The binder covers a patch on a cupin domain-containing protein from Actinomycetes, made up of a glycine-rich strand and turn, a loop bearing charged side chains, and hydrophobic residues from nearby helices.

Target sequence: MQATTRNDAPVEIEGGGVELRMREVGGGMTVAFARFPRGTDMGPLAKGLPDDLCQCPHWGYLLKGRLKMRTKDGEEVYEAGQAFYWAPGHVPEALEDCEYVDFSPTEEFNEVVGHIKAQMGG

Starting minibinder, 78 residues: NKEVKKIRKEVRNIYREVKRTSKNAKEARQKLRFHEMVMAQQLDLEIKESKSKKEKKLLKRMKKALKKEFKKFLKLIN

Modelled complex:
């Protein structure tokens, strides 16, 4: 059994006020702590994934802000105080400064994070 | 202009920190490009929301300066 704080999870992606920290927590799951400043849109970095969307499911809780989640079927807006399930086929855009914590299957999440990093290198 | 100078100083500070903390040139370029993308998105949002032609003109100049400075520093990483 394992636990971590945000501060103890290593930073995997950061820049322009965006921060993603993540750590394996057992059971084949990884916790991620995300900060997205208002206006952050991850769409450009999802290009090349199936349907140009993140296919890794996320279960979590939105701590702060308003976050738009784009899918093939449209858009949904999530607000602070909501626990969520983001099914495969999503990409976020921060409508306000957002913070959230989520849990995802480690192998799928690592693959998506690796893709994002490769897109940053252009 | 003070706002344009602030952008150049901020990008220079980002460059110094990225160079200091990156394992290699590839990682440094990845970090710089990510910083640029996020900061440009923030300026694009401010441009879209601005109701003043004068303010929009300034914000567009700030975005051009941002992209020029990142391009300069990306060339310095070899």
């Amino acid at each position: 059994m394992q636990a971590t704080t945000r501060n103890d999870a290593p930073v995997e992606i950061e820049g322009g006020g965006v921060e993603l920290r993540m750590r394996e927590v057992g059971g084949g799951m990884t916790v991620a702590f995300a900060r997205f400043p208002r206006g952050t849109d991850m769409g450009p970095l999802a290009k090349g994934l199936p349907d140009d969307l993140c296919q890794c499911p996320h279960w979590g809780y939105l701590l702060k802000g308003r976050l738009k989640m784009r899918t093939k079927d449209g858009e949904e807006v999530y607000e602070a105080g909501q626990a969520f399930y983001w099914a495969p086929g999503h990409v976020p855009e921060a409508l306000e400064d957002c913070e959230y914590v989520d849990f995802s299957p480690t192998e799928e999440f690592n693959e998506v994070v690796g893709h994002i990093k490769a897109q940053m290198g252009g | 202009n003070k706002e344009v100078k602030k952008i150049r100083k901020e990008v220079r500070n980002i460059y110094r920190e990225v160079k200091r903390t990156s394992k290699n040139a590839k990682e440094a370029r990845q970090k710089l490009r990510f910083h640029e993308m996020v900061m440009a998105q923030q300026l694009d949002l401010e441009i879209k929301e601005s109701k003043s032609k004068k303010e929009k003109k300034l914000l567009k100049r700030m975005k051009k300066a941002l992209k020029k400075e990142f391009k300069k520093f990306l060339k310095l990483i070899n």

Every structure and binding effect here was computed rather than measured.

At the start, the binder made contact through helix 2. Its F34 lay against target I13, E14, G15, V18, L45 and M120, with M37 and V38 alongside. At one end, binder Q30 and R33 met target M120 and G121; at the other, binder L45 and E49 met target R38. Note that both chains have an L45.

## Step 1: K9R

The K9R variant was predicted to bind about as well as the starting design. Neither lysine nor arginine at this helix 1 position held a contact with the target, and K9 stayed.

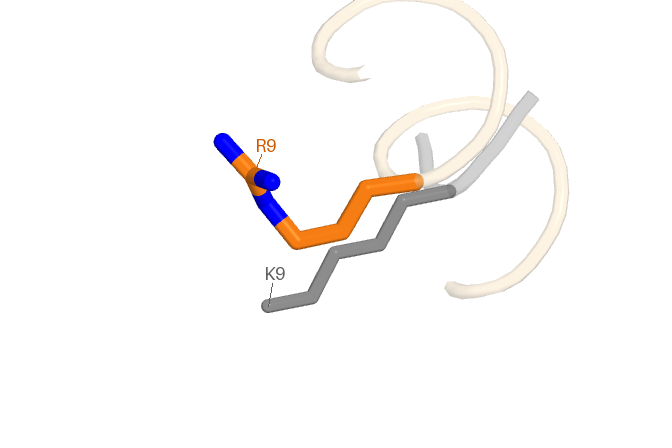
K9R, with no target residue near enough to draw; close-ups show old side chains in gray, new ones in orange and target residues in blue. Throughout, dashed lines are the polar contacts of just the one model drawn; the description keeps to bonds found in a majority of the models.

## Step 2: Q41H

Following Q41H, the binder was expected to bind far less tightly. Q41 had rested against target D41 and hydrogen-bonded to its backbone. A shorter, stiffer histidine may miss that bond, though the variant could not be placed reliably on the target.

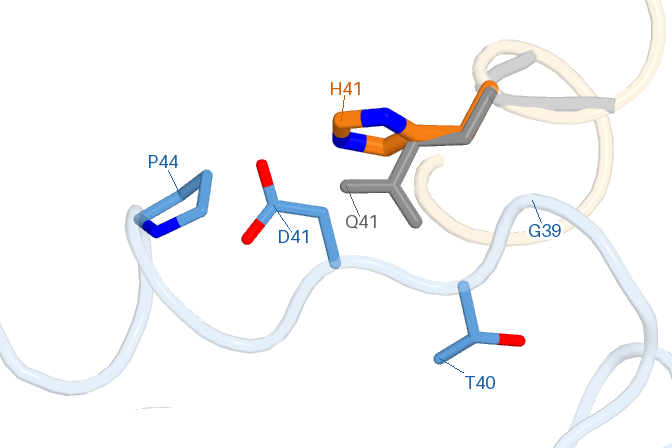
Q41H laid onto the earlier design's pose, beside target G39, T40, D41 and P44.

## Step 3: L45N

L45N left a weaker predicted binder. Leucine had leaned on target R38, whereas asparagine hydrogen-bonded to the backbone of target G39. The new bond apparently did not repay the lost packing, which probably involved arginine's nonpolar stem.

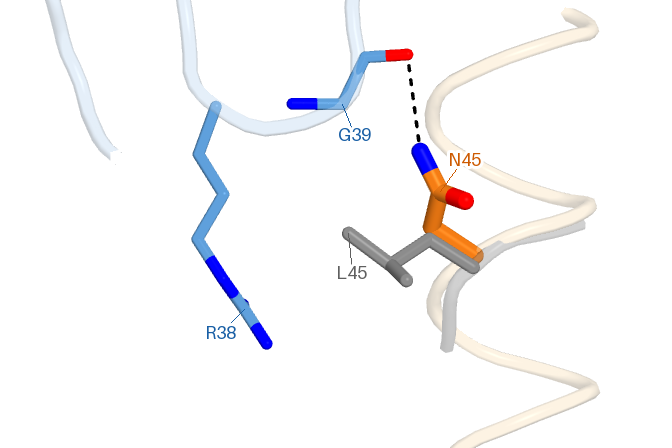
L45N beside target R38 and G39.

## Step 4: H35N/Q41Y

Per the model, binding after H35N/Q41Y moved sharply downward. Binder H35 had touched target G15 and bonded to the G16 backbone, while Q41 held target D41. No dependable pose emerged, but this fits step 2 in suggesting that Q41 is hard to replace.

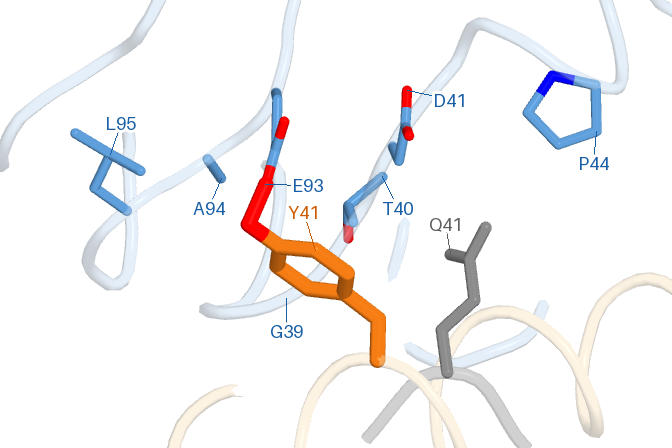
Q41Y near target G39, D41, P44 and L95.

## Step 5: K31R/E46A

So here's the deal with K31R/E46A: it was predicted to bind better, and both substitutions were carried forward. Neither helix 2 position made a lasting target contact before or after, so the contacts don't explain the gain.

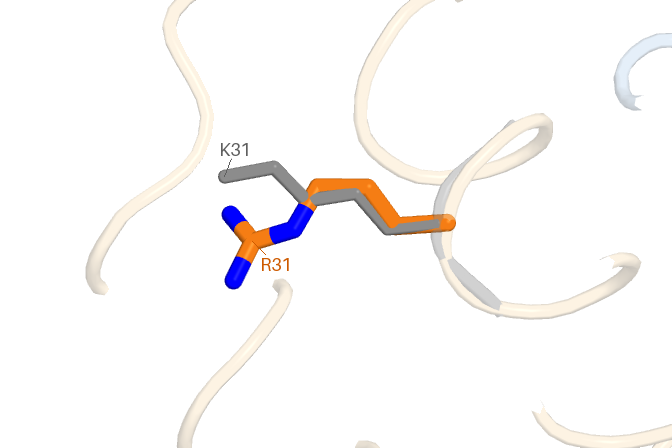
K31R, with no target residue within drawing range.

## Step 6: F34S/H35D/L45W

Computed binding after F34S/H35D/L45W was far worse than that of the best design so far, and the pose was uncertain. Serine removed F34's widely contacting ring, aspartate potentially put a like charge near target E14, and tryptophan added bulk where leucine had met target R38. Any of these could have hurt.

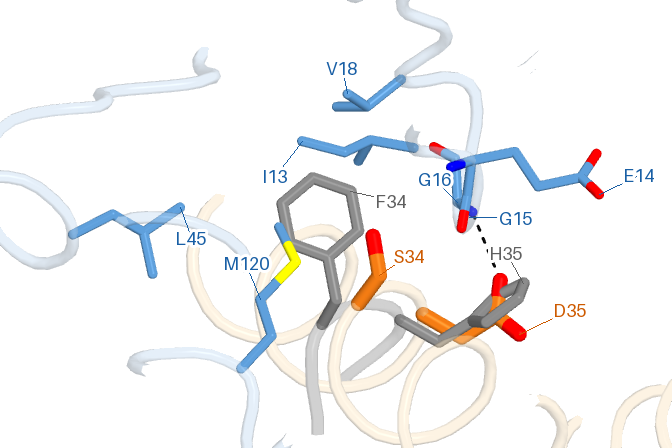
F34S and H35D with target I13, E14, G15, G16, V18, L45 and M120.

## Step 7: L45A/E49Y

The L45A/E49Y variant bound worse in the model. Target R38 lost both its leucine packing and its salt bridge: tyrosine only grazed it, and alanine just brushed target G39. Binder R33 also lost its packing, and H35 its backbone bond, so the cost may have extended along the helix.

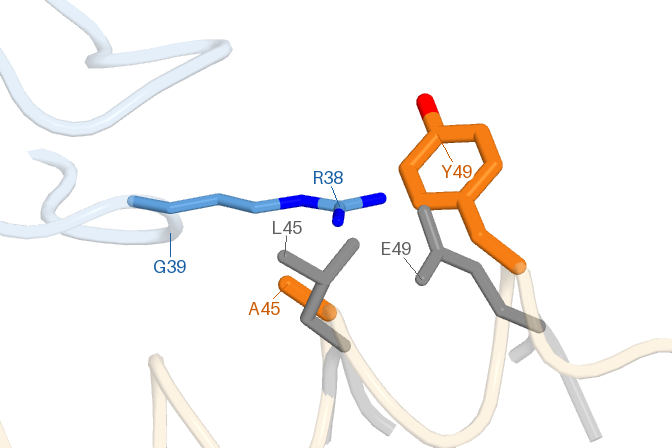
L45A/E49Y beside target R38 and G39.

## Step 8: F34L/M37E/E49K

Following F34L/M37E/E49K, predicted binding was far less tight. L34 no longer reached target I13 or L45. E37 gave up methionine's hydrophobic contact with target L45 and scarcely met P44, while K49 faced target R38 with a like charge instead of a salt bridge. A new bridge from binder R31 to target E14 did not rescue the combination.

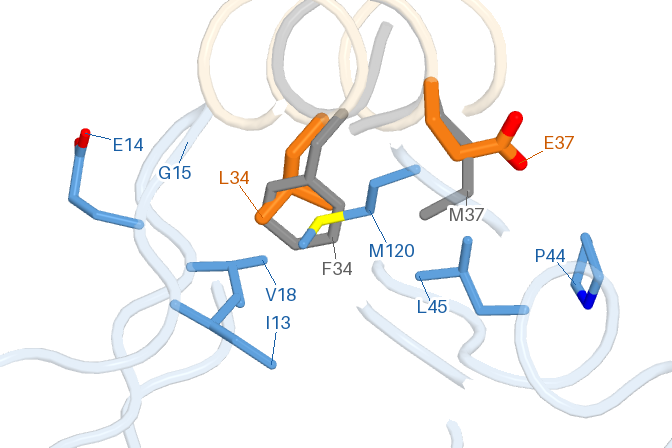
F34L and M37E with target I13, V18, P44, L45 and M120.

## Step 9: Q30W

Q30W made a stronger predicted binder and was carried forward. Glutamine's hydrogen bond to the backbone of target K117 disappeared, but tryptophan lay against target I13, K117 and M120. Its broad ring probably helped by spanning nonpolar surface from strand to helix. Binder R33 also gained a bond to the backbone of target M120.

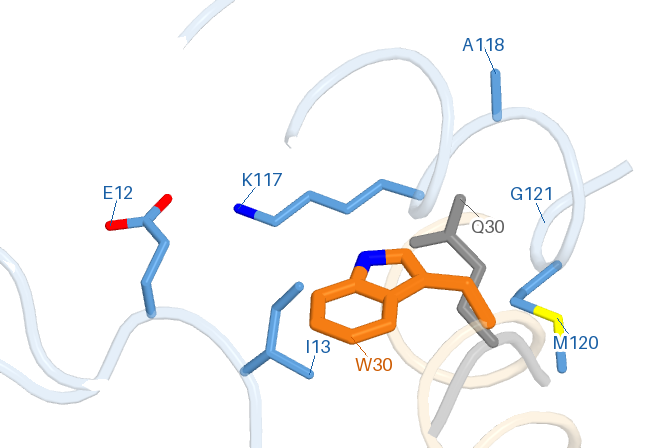
Q30W among target I13, K117, M120 and G121.

## Step 10: W30L

Modelled binding after W30L moved downward from the best design so far, so W30 stayed. Leucine kept target K117 and M120 but fell short of I13, suggesting that this position needs reach as well as hydrophobicity.

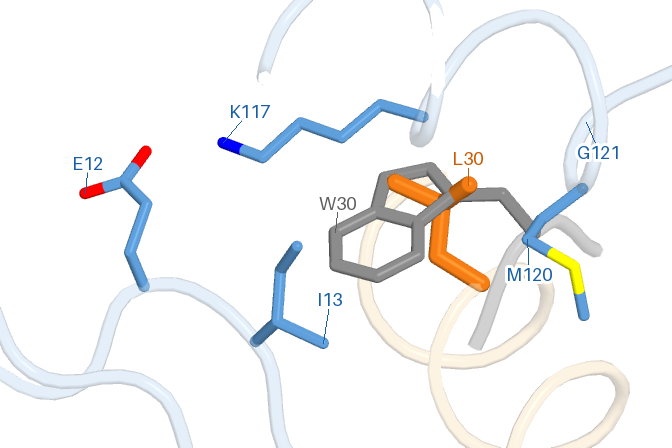
W30L among target I13, K117 and M120.

## Step 11: F34Y

As for F34Y, it was predicted to bind far worse. Tyrosine touched the same target residues as phenylalanine, so those contacts don't explain the drop. Its hydroxyl may be costly to bury among target I13, V18, L45 and M120.

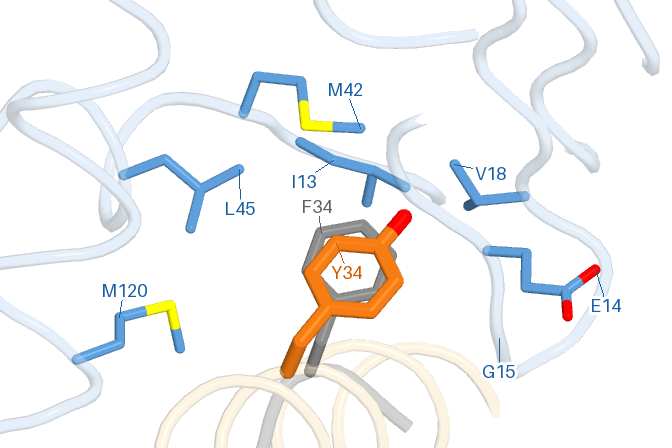
F34Y among target I13, V18, M42, L45 and M120.

## Step 12: M37L/V38A/L45D

Predicted binding after M37L/V38A/L45D fell far below that of the best design so far. Binder M37 had covered target P44 and L45, V38 had covered target G16 and V18, and binder L45 had met target R38. Lost nonpolar packing is a plausible cause, but there was no trustworthy pose to check.

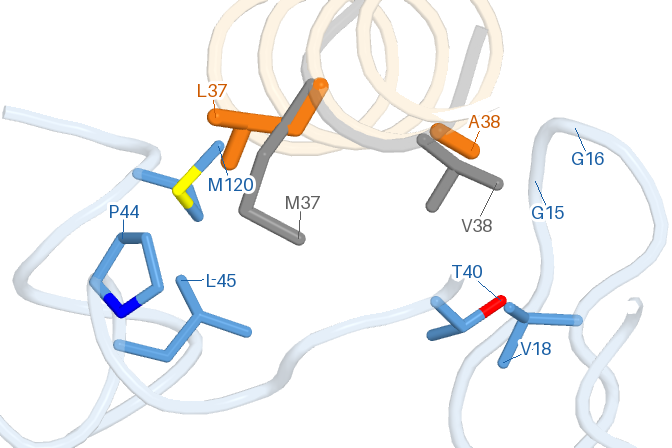
M37L and V38A laid onto the earlier design's pose, near target G16, V18, P44 and L45.

## Step 13: L45F

The L45F variant was computed to bind worse. Phenylalanine kept target R38 and added G39, while binder M37 lost target P44. With step 3, this suggests that a medium-sized aliphatic side chain fits the loop better than a polar or aromatic one.

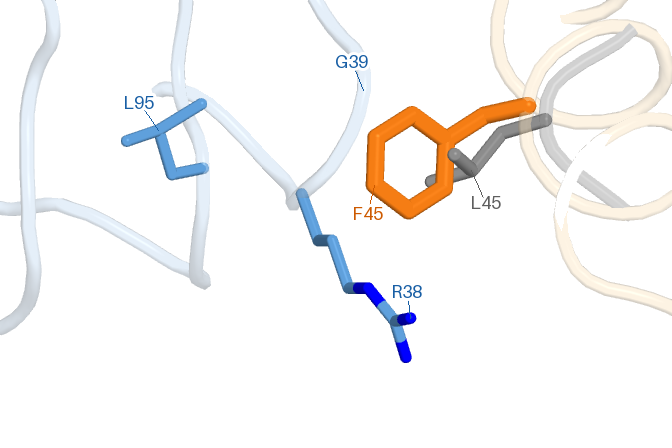
L45F beside target R38, G39 and L95.

## Step 14: E17K/M37F/M39L

Following E17K/M37F/M39L, the binder was expected to bind more tightly, and all three were carried forward. K17, on helix 1, came just within reach of target E14, replacing a like charge with an opposite one. F37 kept target P44 and L45, now with a ring, and L39 settled against target G16, which methionine had only skimmed. Charge and packing may both have helped, but no substitution was tested alone.

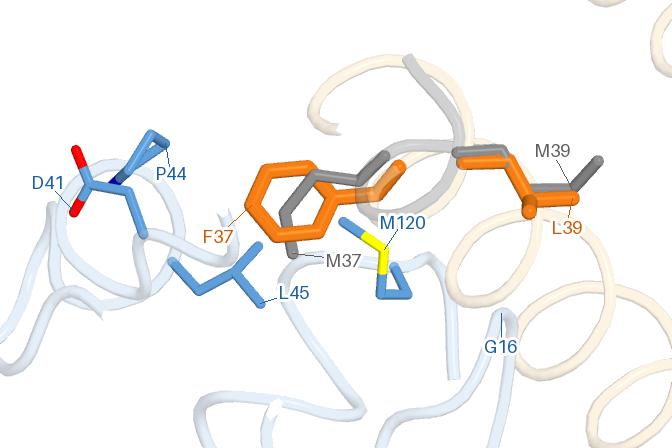
M37F and M39L with target G16, P44 and L45.

## Step 15: K26H/H35T/V38Y

Per the model, K26H/H35T/V38Y sent binding steeply downward. H26 lost target G122, and T35 lost target E14. Y38 reached beyond valine's contacts to target T40, M42 and L45, while binder F34 came away from target E14, G15 and V18. The large tyrosine may have crowded F34 out of position.

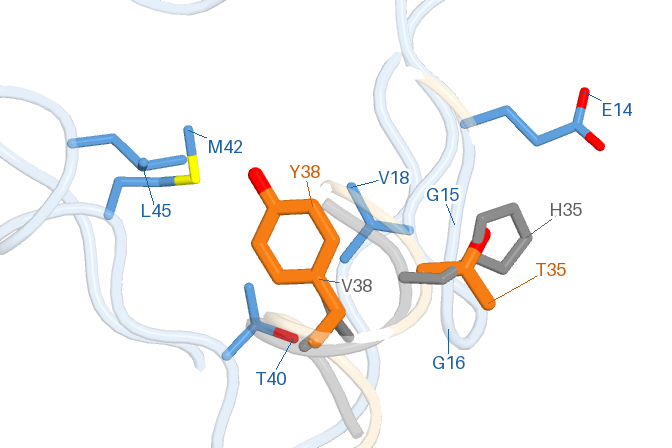
V38Y and H35T with target E14, G15, V18, T40, M42 and L45.

## Step 16: W30Y/V38S

Here's the deal with W30Y/V38S: predicted binding was far worse. Y30 missed target I13, as leucine had. S38 hydrogen-bonded to the backbone of target G15 and G16 but lost V18, and binder R31 lost the salt bridge it had by then formed with target E14. Polar bonds again seemed a poor trade for packing.

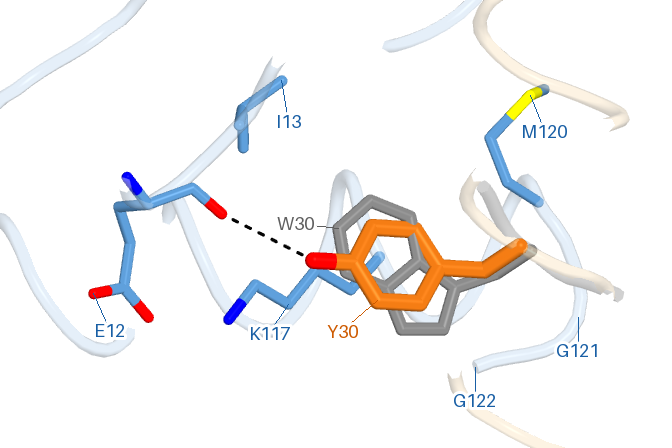
W30Y among target I13, K117, M120 and G122.

## Step 17: H35N

Computed binding after H35N was on par with the best design so far, and H35 stayed. Asparagine kept target G15 and traded E14 packing for a bond to the G16 backbone, while binder K17 formed a salt bridge with target E14. This tolerance points toward Q41Y as the problem in step 4, although the background differed.

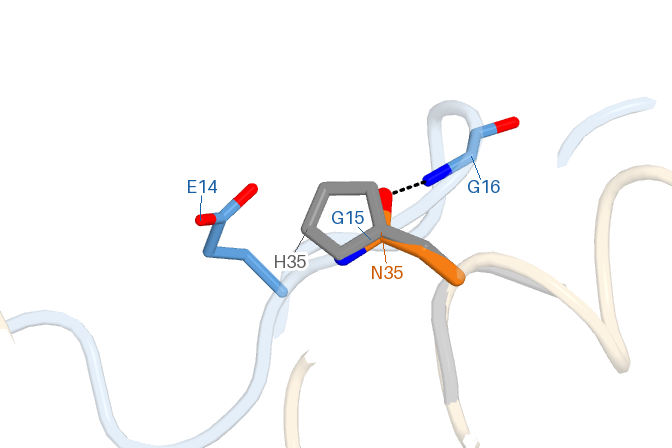
H35N beside target E14, G15 and G16.

## Step 18: W30K/H35K

W30K/H35K left a far weaker predicted binder that could not be placed with confidence. Flexible, charged lysines replaced the ring spanning target I13, K117, M120 and G122 and the histidine against target E14 and G15. Losing W30 probably contributed, given step 10.

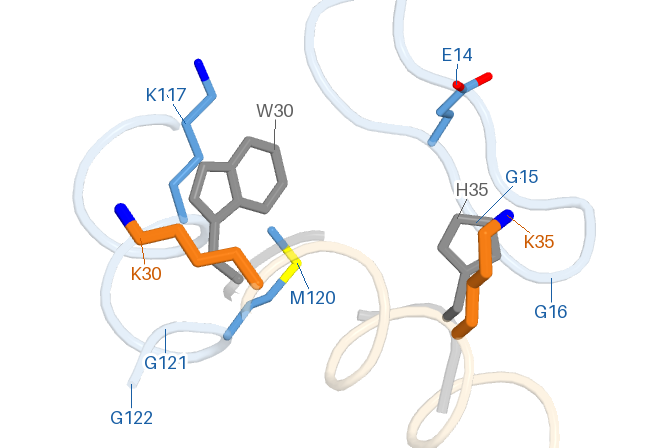
W30K/H35K with target E14, G15, K117, M120 and G122.

## What this target wants

The best design overall came from step 14. It carried E17K/Q30W/K31R/M37F/M39L/E46A and was predicted to bind far better than the start, with a confidently modelled interface.

Final sequence: NKEVKKIRKEVRNIYRKVKRTSKNAKEARWRLRFHEFVLAQQLDLAIKESKSKKEKKLLKRMKKALKKEFKKFLKLIN

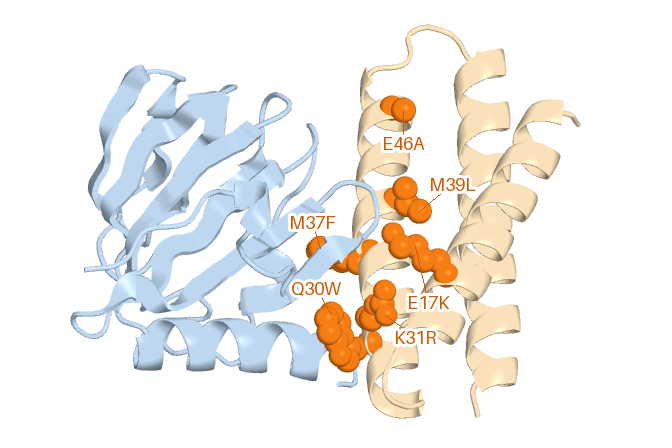
The final complex, with the target in pale blue, the binder in pale orange and side chains changed from the start as orange spheres.

The predictions favor a hydrophobic center on binder helix 2: tryptophan at 30 to link target I13 with K117 and M120, phenylalanine at 34, and a compact valine at 38 against the glycine-rich turn. Binder F37, L39 and K17 were favored as a group, as were R31 and A46.

Toward the target loop, they favor keeping binder Q41 for its backbone bond to target D41, and leucine at 45 with glutamate at 49 against target R38. Binder R33 and Q42 also bonded to target backbone but were never varied, and the evidence at 37, 38 and 49 comes only from combined substitutions. Position 35 accepted histidine or asparagine.

The predictions argue against tyrosine at 34, a smaller side chain at 30, and replacing binder Q41 or L45. Less directly, they also disfavor bulk or polarity at 38 and a positive charge facing target R38.